Changing a nanobody against rat transcription initiation factor IIA subunit 2

The target was transcription initiation factor IIA subunit 2 from Rattus norvegicus.

Target sequence: MAYQLYRNTTLGNSLQESLDELIQSQQITPQLALQVLLQFDKAINSALAQRVRNRVNFRGSLNTYRFCDNVWTFVLNDVEFREVTELIKVDKVKIVACDGKNTGSNTTE

Starting nanobody, numbered sequentially along the chain: QLQLVESGGGLVQAGGSMRLSCAASRNSGTFKKGWHRQAPGKQRELVAKISDTSTYYADSVKGRFTISRDNTKNTVYLQMNSLKVEDTAVYYCAATRLVNGETYWGQGTQVTVSS

Modelled complex:
């Protein structure tokens, strides 16, 4: 199972809108539409894992962390991002990270 | 990201009428839409919902409230008539996507019915 992080992107929203219209017009079942959406999650996660090589340096104060369902969640305060000569400061950052081999299911409402 | 913005709330006397509006930031014509409310110290409750084929009303508002939609404006309305003090609450707009049942919520608008 792949994470659903990309559903609220422009592409993910367009797909969901298309699936909704096909369901409403009775051209596909809701079950098939969900299967297509789940396959989208897998494809986009795989493609980005293979093609994205961006790395950024950051530092901040670790406020809290959590490990659940093979997913790490970190909350950091007063974070500085440094990219070459640019420095960007933010008050709070939430980082969600998982094992590259993990395809966990997320069915939360 | 779909955003919902409620408007039209405020203060009204008992027996009066009020119309709430909820505008969506993107095309949402296929969504099931509804209104919920939360009175002080109580849990949020469903008031009305509308889909492509049907409407639903909670028993406490049936005959007094009417839900409607204008898909060309991505807007859903709640016409509230014969208002009672018991209708005092924060009213929330909700929209639910067909493909996965994901529900989006507005920030709410206060309705206060005075006696």
């Amino acid at each position: 199972m792949a994470y659903q992080l990309y559903r609220n992107t422009t592409l993910g929203n367009s797909l969901q809108e298309s699936l909704d219209e096909l369901i409403q017009s009775q051209q596909i079942t809701p079950q098939l539409a969900l299967q297509v959406l789940l396959q989208f999650d897998k494809a986009i996660n795989s493609a980005l894992a293979q093609r994205v090589r961006n790395r950024v340096n950051f530092r901040g104060s670790l406020n809290t962390y959590r490990f659940c369902d093979n997913v790490w969640t970190f909350v950091l305060n007063d974070v500085e991002f440094r990219e070459v000569t640019e420095l960007i400061k933010v008050d709070k950052v939430k980082i969600v990270a998982c094992d590259g081999k993990n395809t966990g299911s997320n069915t939360t409402e | 990201q779909l955003q919902l913005v409620e408007s039209g709330g405020g203060l009204v006397q008992a027996g009066g009428s009020m119309r709430l509006s909820c505008a969506a930031s993107r095309n949402s014509g296929t969504f099931k839409k509804g209104w919920h409310r939360q009175a002080p110290g109580k849990q949020r409750e469903l008031v009305a919902k509308i889909s492509d084929t049907s409407t639903y009303y909670a028993d406490s508002v049936k005959g007094r409230f009417t839900i409607s939609r204008d898909n060309t404006k991505n807007t859903v309305y709640l016409q509230m008539n014969s208002l009672k003090v018991e209708d005092t609450a924060v009213y929330y707009c909700a929209a639910t996507r067909l493909v996965n049942g994901e529900t989006y919520w507005g920030q709410g608008t206060q309705v206060t019915v005075s006696s």

Every structure here, and every gain, loss or neutral effect, was computed rather than measured.

The first trial changed the binder's CDR1 with T30→S and K32→R, and was expected to reduce affinity. Binder T30 had rested against target helix residues D20, E21 and Q24, while binder K32 had no consistent partner. Serine lacks threonine's methyl group, so some packing may have gone, but the variant could not be placed reliably and neither change could be singled out. The starting design remained the incumbent.

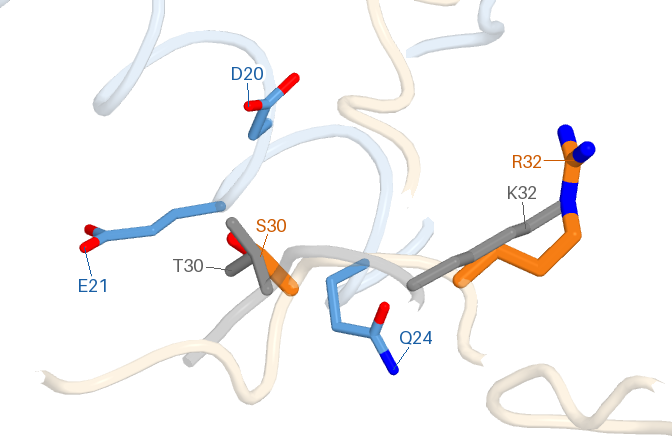
T30→S and K32→R near target D20, E21 and Q24, with old side chains gray, new ones orange and target residues blue. Each close-up shows one of several predicted models, with close polar atoms joined by dashes; a bond that most other predictions lack is treated as absent in the text.

Trial 2 made R97→K and V99→I in CDR3, giving what was expected to be a weaker binder. Binder R97 had formed a salt bridge with target D20 and a hydrogen bond to Q16. Binder V99 had sat among the target's hydrophobic L19, I23, A33 and L37. The new pose was uncertain, but lysine offers fewer hydrogen bonds than arginine, and isoleucine needs more room than valine. Both changes were dropped.

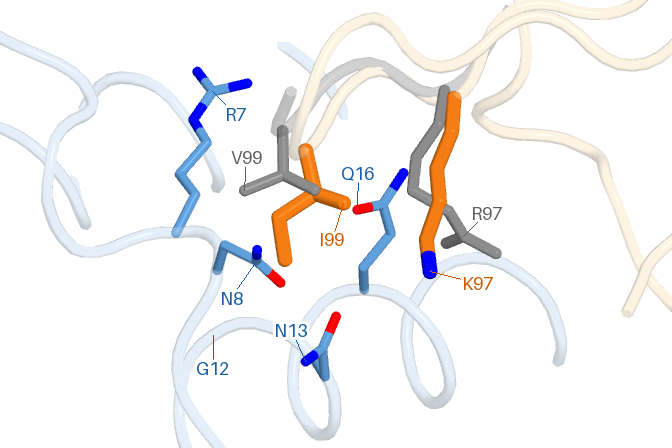
R97→K and V99→I, with the old binder overlaid on the new pose, near target R7, N8, N13 and Q16.

Trial 3 combined F31→T in CDR1, D52→T in CDR2 and N100→I in CDR3, and was expected to reduce affinity. Binder F31 had only grazed target D20, binder D52 had leaned on target Q24, and binder N100 on target L37. With no dependable pose for the variant, these modest contacts did not explain the loss. The incumbent stayed.

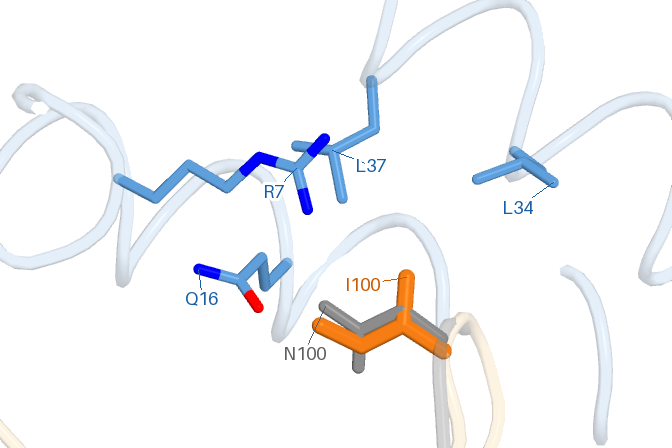
N100→I near target R7, Q16, L34 and L37.

Trial 4 combined F31→M, K32→R and N100→T, and was expected to enhance affinity. Binder M31 still only grazed target D20, binder R32 found no regular partner, and binder T100 brushed target R7, Q16 and L37.

The clearer shifts were elsewhere. Binder R26 took over from binder Q1 in hydrogen bonding to target N8. Binder T30 traded contact with target D20 for E17 and gained a backbone hydrogen bond to target Q24, while binder R97 lost its hydrogen bond to target Q16. The benefit may therefore have come from how the loops settled. All three changes entered the incumbent.

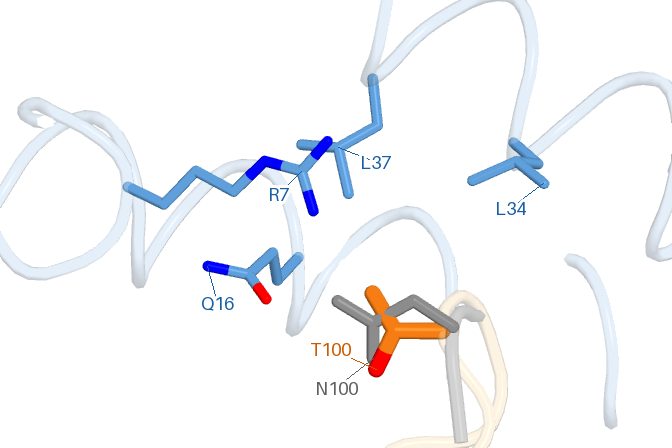
N100→T near target R7, Q16, L34 and L37.

Trial 5 introduced N27→K and T30→V in CDR1 with R97→N in CDR3. The variant was expected to be a much weaker binder and was discarded. Its position on the target was unresolved, but asparagine is neutral and could not have kept binder R97's salt bridge to target D20. Valine also removed a hydroxyl from binder position 30, beside target E17, a residue that binder N27 had only skimmed.

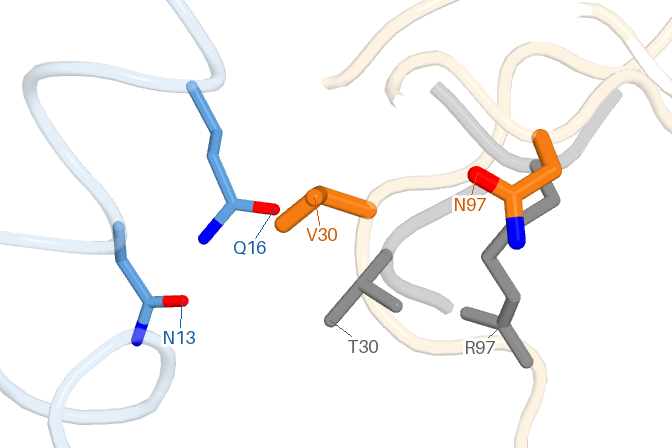
T30→V and R97→N, with the old binder overlaid on the new pose, near target N13 and Q16.

In trial 6, T30→L and R97→K were expected to reduce affinity sharply, and neither was kept. No trustworthy pose emerged. Leucine put a larger, greasy group where binder T30 had met the polar target residues E17 and Q24. Lysine had now appeared at binder position 97 in two losing pairs, suggesting that positive charge alone might not satisfy target D20, though that change was never tested alone.

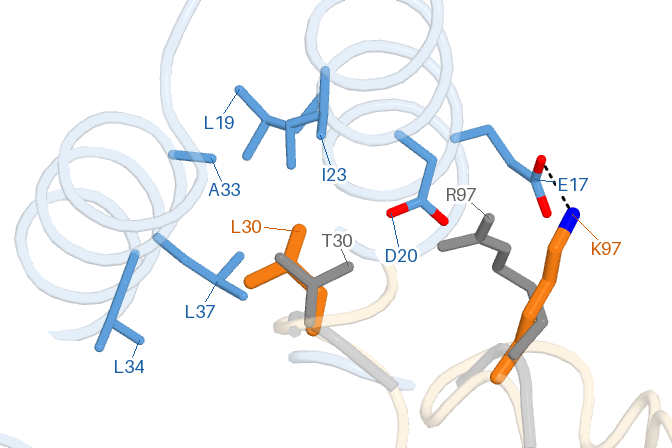
T30→L and R97→K, with the old binder overlaid on the new pose, near target E17, D20, I23 and L37.

Trial 7 paired R26→L and M31→N in CDR1, and was expected to leave affinity about the same. Binder R26's hydrogen bonds to target N8 and N13 gave way to faint leucine contacts with target N13 and E17, and binder N31 stayed at the fringe of target D20. New hydrogen bonds from binder T53 to target Q24 and binder R97 to target N13 may have compensated. The incumbent was retained.

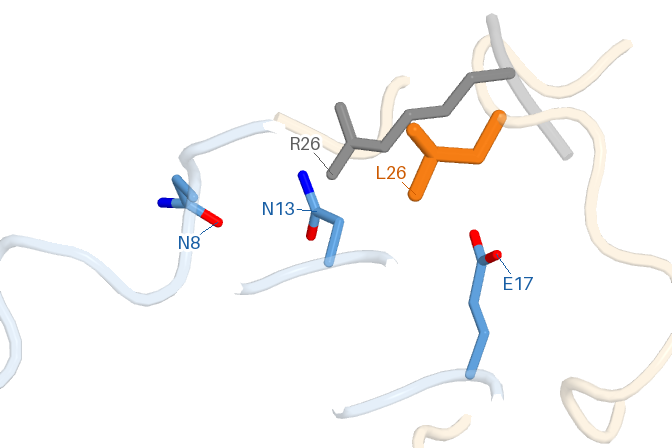
R26→L near target N8, N13 and E17.

Trial 8 made R26→L with L98→N in CDR3, giving what was expected to be an equally strong binder. This time binder L26 lay against target N8 and N13. Binder N98 lost leucine's contact with target Q24 but kept the backbone hydrogen bond to target D20, a bond that needs no particular side chain. The CDR1 backbone also gained hydrogen bonds to target N13 and E17, perhaps offsetting the losses. Neither change was adopted.

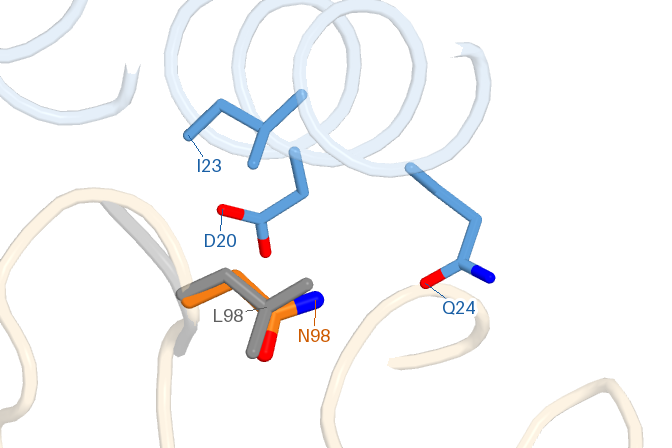
L98→N near target D20, I23 and Q24.

Trial 9 coupled R26→L with V99→Y and was expected to reduce affinity greatly. Binder V99 had nestled against target Q16, L19, A33 and L37, with its backbone bonded to target D20. Since R26→L had been tolerated twice, tyrosine was the likelier cause, its ring probably too large for that patch. The variant had no reliable placement and was set aside.

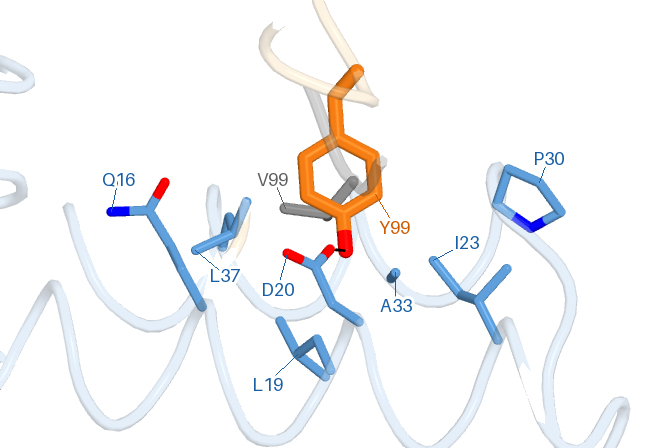
V99→Y near target L19, D20, I23, A33 and L37.

With D52→Y and V99→F, the trial 10 variant was expected to be a far weaker binder. Its pose was also unresolved. Phenylalanine lacks tyrosine's hydroxyl, so the two results together pointed to bulk at binder position 99 as the problem, although a ring replacing binder D52 beside target Q24 could have contributed. The incumbent held.

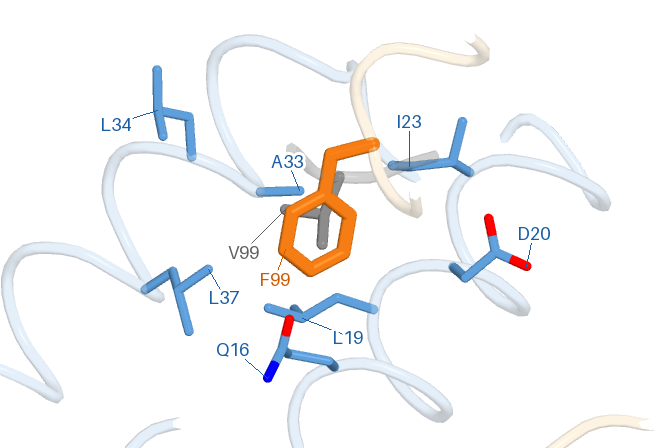
V99→F near target L19, I23, A33, L34 and L37.

Trial 11 made T30→S in CDR1 and Y56→D in CDR2, and was expected to enhance affinity. Binder S30 kept the backbone hydrogen bond to target Q24 and added hydrogen bonds to target E21 and to both the side chain and backbone of target E17. A small hydroxyl group plausibly suited this acidic helix face. Binder R97 also gained a salt bridge to target E17, and binder V99 reached target L34.

Binder position 56 had no persistent contact before or after, but an indirect contribution could not be excluded. Both changes were carried forward. The incumbent now held S30 and R32, the pair that had lost in trial 1, so their effect apparently depended on the surrounding sequence.

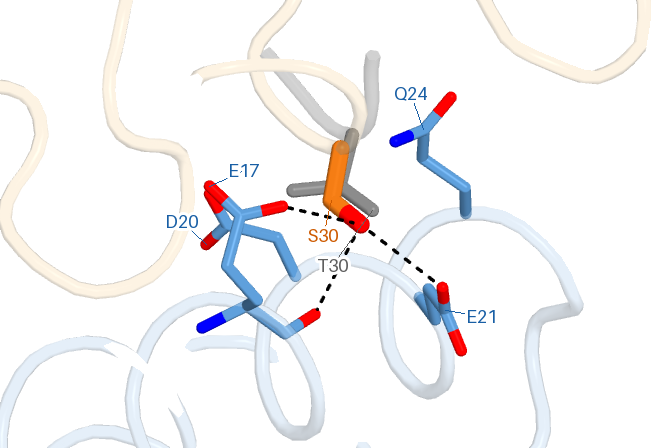
T30→S near target E17, D20, E21 and Q24.

Trial 12 made S28→I in CDR1 and T53→D in CDR2, giving what was expected to be a slightly stronger binder. The old residues had lightly touched target E17 and Q24, respectively, and neither new one held a contact, so any benefit was probably indirect. Binder R26 exchanged its hydrogen bond to target N13 for a salt bridge with target E17. Binder S30 lost its backbone-mediated bonds with target E17 and settled against target D20. This variant became the incumbent.

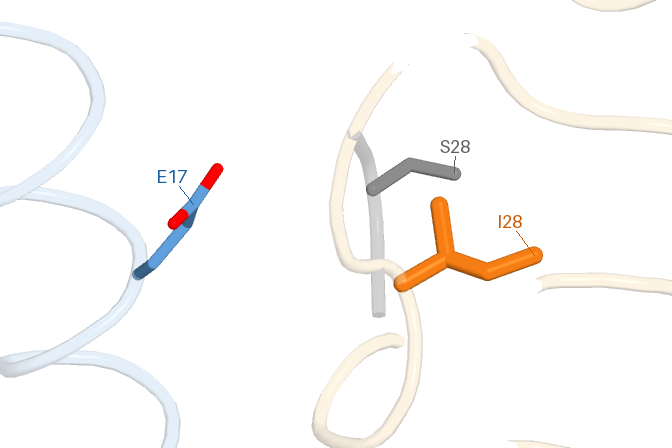
S28→I near target E17.

In trial 13, the CDR3 changes R97→H and L98→D were expected to reduce affinity severely. Both original residues had engaged target D20, and binder L98 had also covered target I23 and Q24. The new pose was unreliable, but a mostly neutral histidine would probably forfeit the salt bridge, while aspartate would bring a like charge close to target D20. Both were rejected.

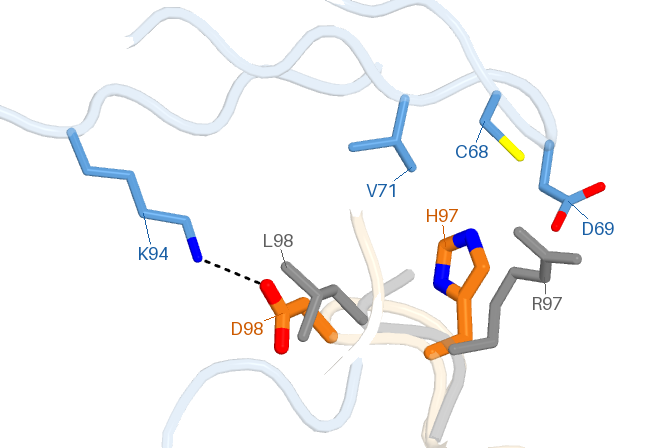
R97→H and L98→D, with the old binder overlaid on the new pose, near target C68, D69, V71 and K94.

Trial 14 tested M31→Y and D52→G, with essentially no change in expected affinity. Binder Y31 remained peripheral, just reaching target Q24, and binder G52 replaced aspartate's contact with target Q24 with a backbone hydrogen bond. Binder S30 gained a backbone bond there too, while binder R26 lost its salt bridge to target E17. Gains and losses seemed to cancel, and the incumbent stayed.

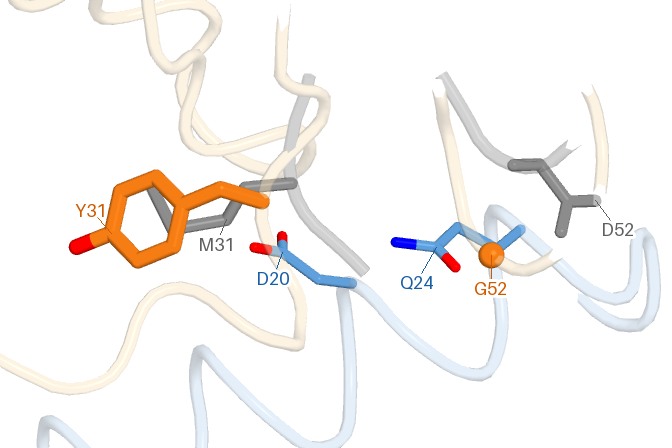
M31→Y and D52→G near target D20 and Q24.

Trial 15 brought together R26→Y, N27→R and R97→N, and the product was expected to be a much weaker binder. It removed the arginines that had formed salt bridges with target E17 and D20, and a new arginine at binder position 27 evidently did not make up for them. No convincing pose was found, so this explanation remained an inference. None of the changes was kept.

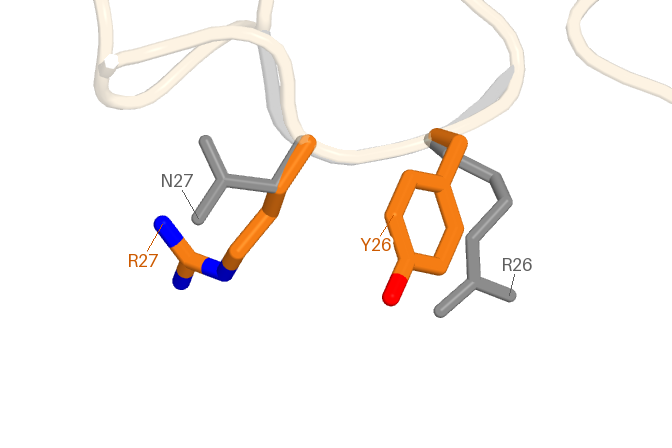
R26→Y and N27→R, with the old binder overlaid on the new pose and no target residue close enough to draw.

Trial 16 made S30→I, D52→L and V99→N, which were expected to reduce affinity substantially. Hydrophobic side chains replaced polar ones facing target D20, E21 and Q24, while a polar amide replaced the valine facing target L19, A33, L34 and L37. Either mismatch could have accounted for the loss, and the pose was too uncertain to tell. The incumbent was unchanged.

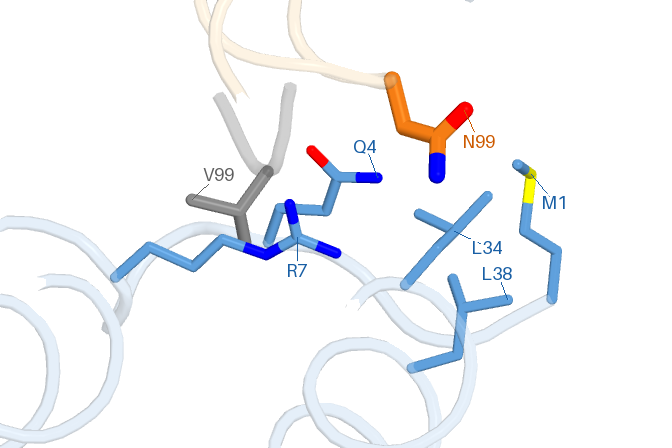
V99→N, with the old binder overlaid on the new pose, near target M1, Q4, R7, L34 and L38.

Trial 17 made S30→N and D52→Q, giving what was expected to be a binder of similar strength. Binder N30 kept the contacts with target D20 and E21, and both new amides hydrogen bonded to target Q24, while binder Q1 lost its backbone bond to target N8. Polar replacements appeared tolerable here, but the added bonds brought no net predicted gain, and they were not adopted.

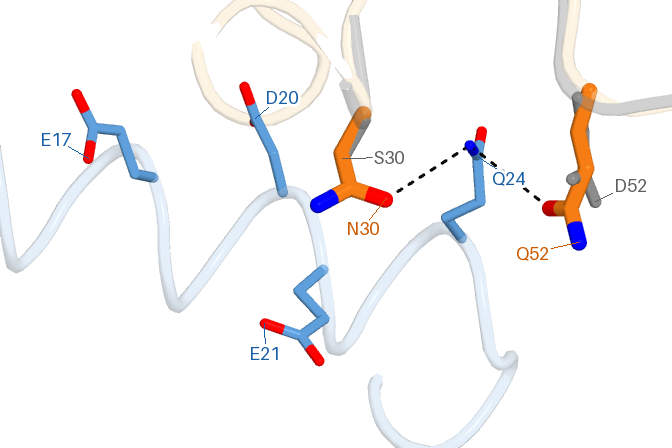
S30→N and D52→Q near target E17, D20, E21 and Q24.

The best design overall was the incumbent from trial 12, carrying S28→I, T30→S, F31→M, K32→R, T53→D, Y56→D and N100→T. It was expected to be a far stronger binder than the starting nanobody, with moderate confidence in its modelled interface.

Final sequence: QLQLVESGGGLVQAGGSMRLSCAASRNIGSMRKGWHRQAPGKQRELVAKISDDSTDYADSVKGRFTISRDNTKNTVYLQMNSLKVEDTAVYYCAATRLVTGETYWGQGTQVTVSS

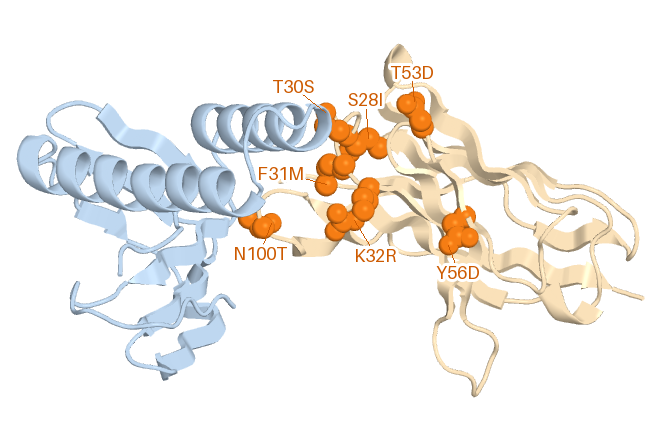
The whole final complex, with the target pale blue, the binder pale orange and side chains that differ from the start as orange spheres.

Against this target, the predictions favored a binder anchored by CDR3 positions 97 to 99. Arginine at 97 formed a salt bridge with target D20, the backbones of 98 and 99 hydrogen bonded to that same residue, and a compact valine at 99 met the hydrophobic patch of target L19, A33, L34 and L37. Binder position 98 accommodated leucine or asparagine. Every variant that replaced binder R97 or V99 was expected to bind more weakly, although each carried other changes too.

Around that core, the predictions favored a small polar residue at binder position 30, such as serine or asparagine, facing target D20 and E21. Binder Q1, R26 and D52 added contacts with target N8, N13, E17 and Q24, though positions 26 and 52 tolerated some substitutions. The choices to avoid, on these predictions, were lysine, histidine or asparagine at binder position 97, an acid at 98, larger or polar side chains at 99, and hydrophobic ones at 30.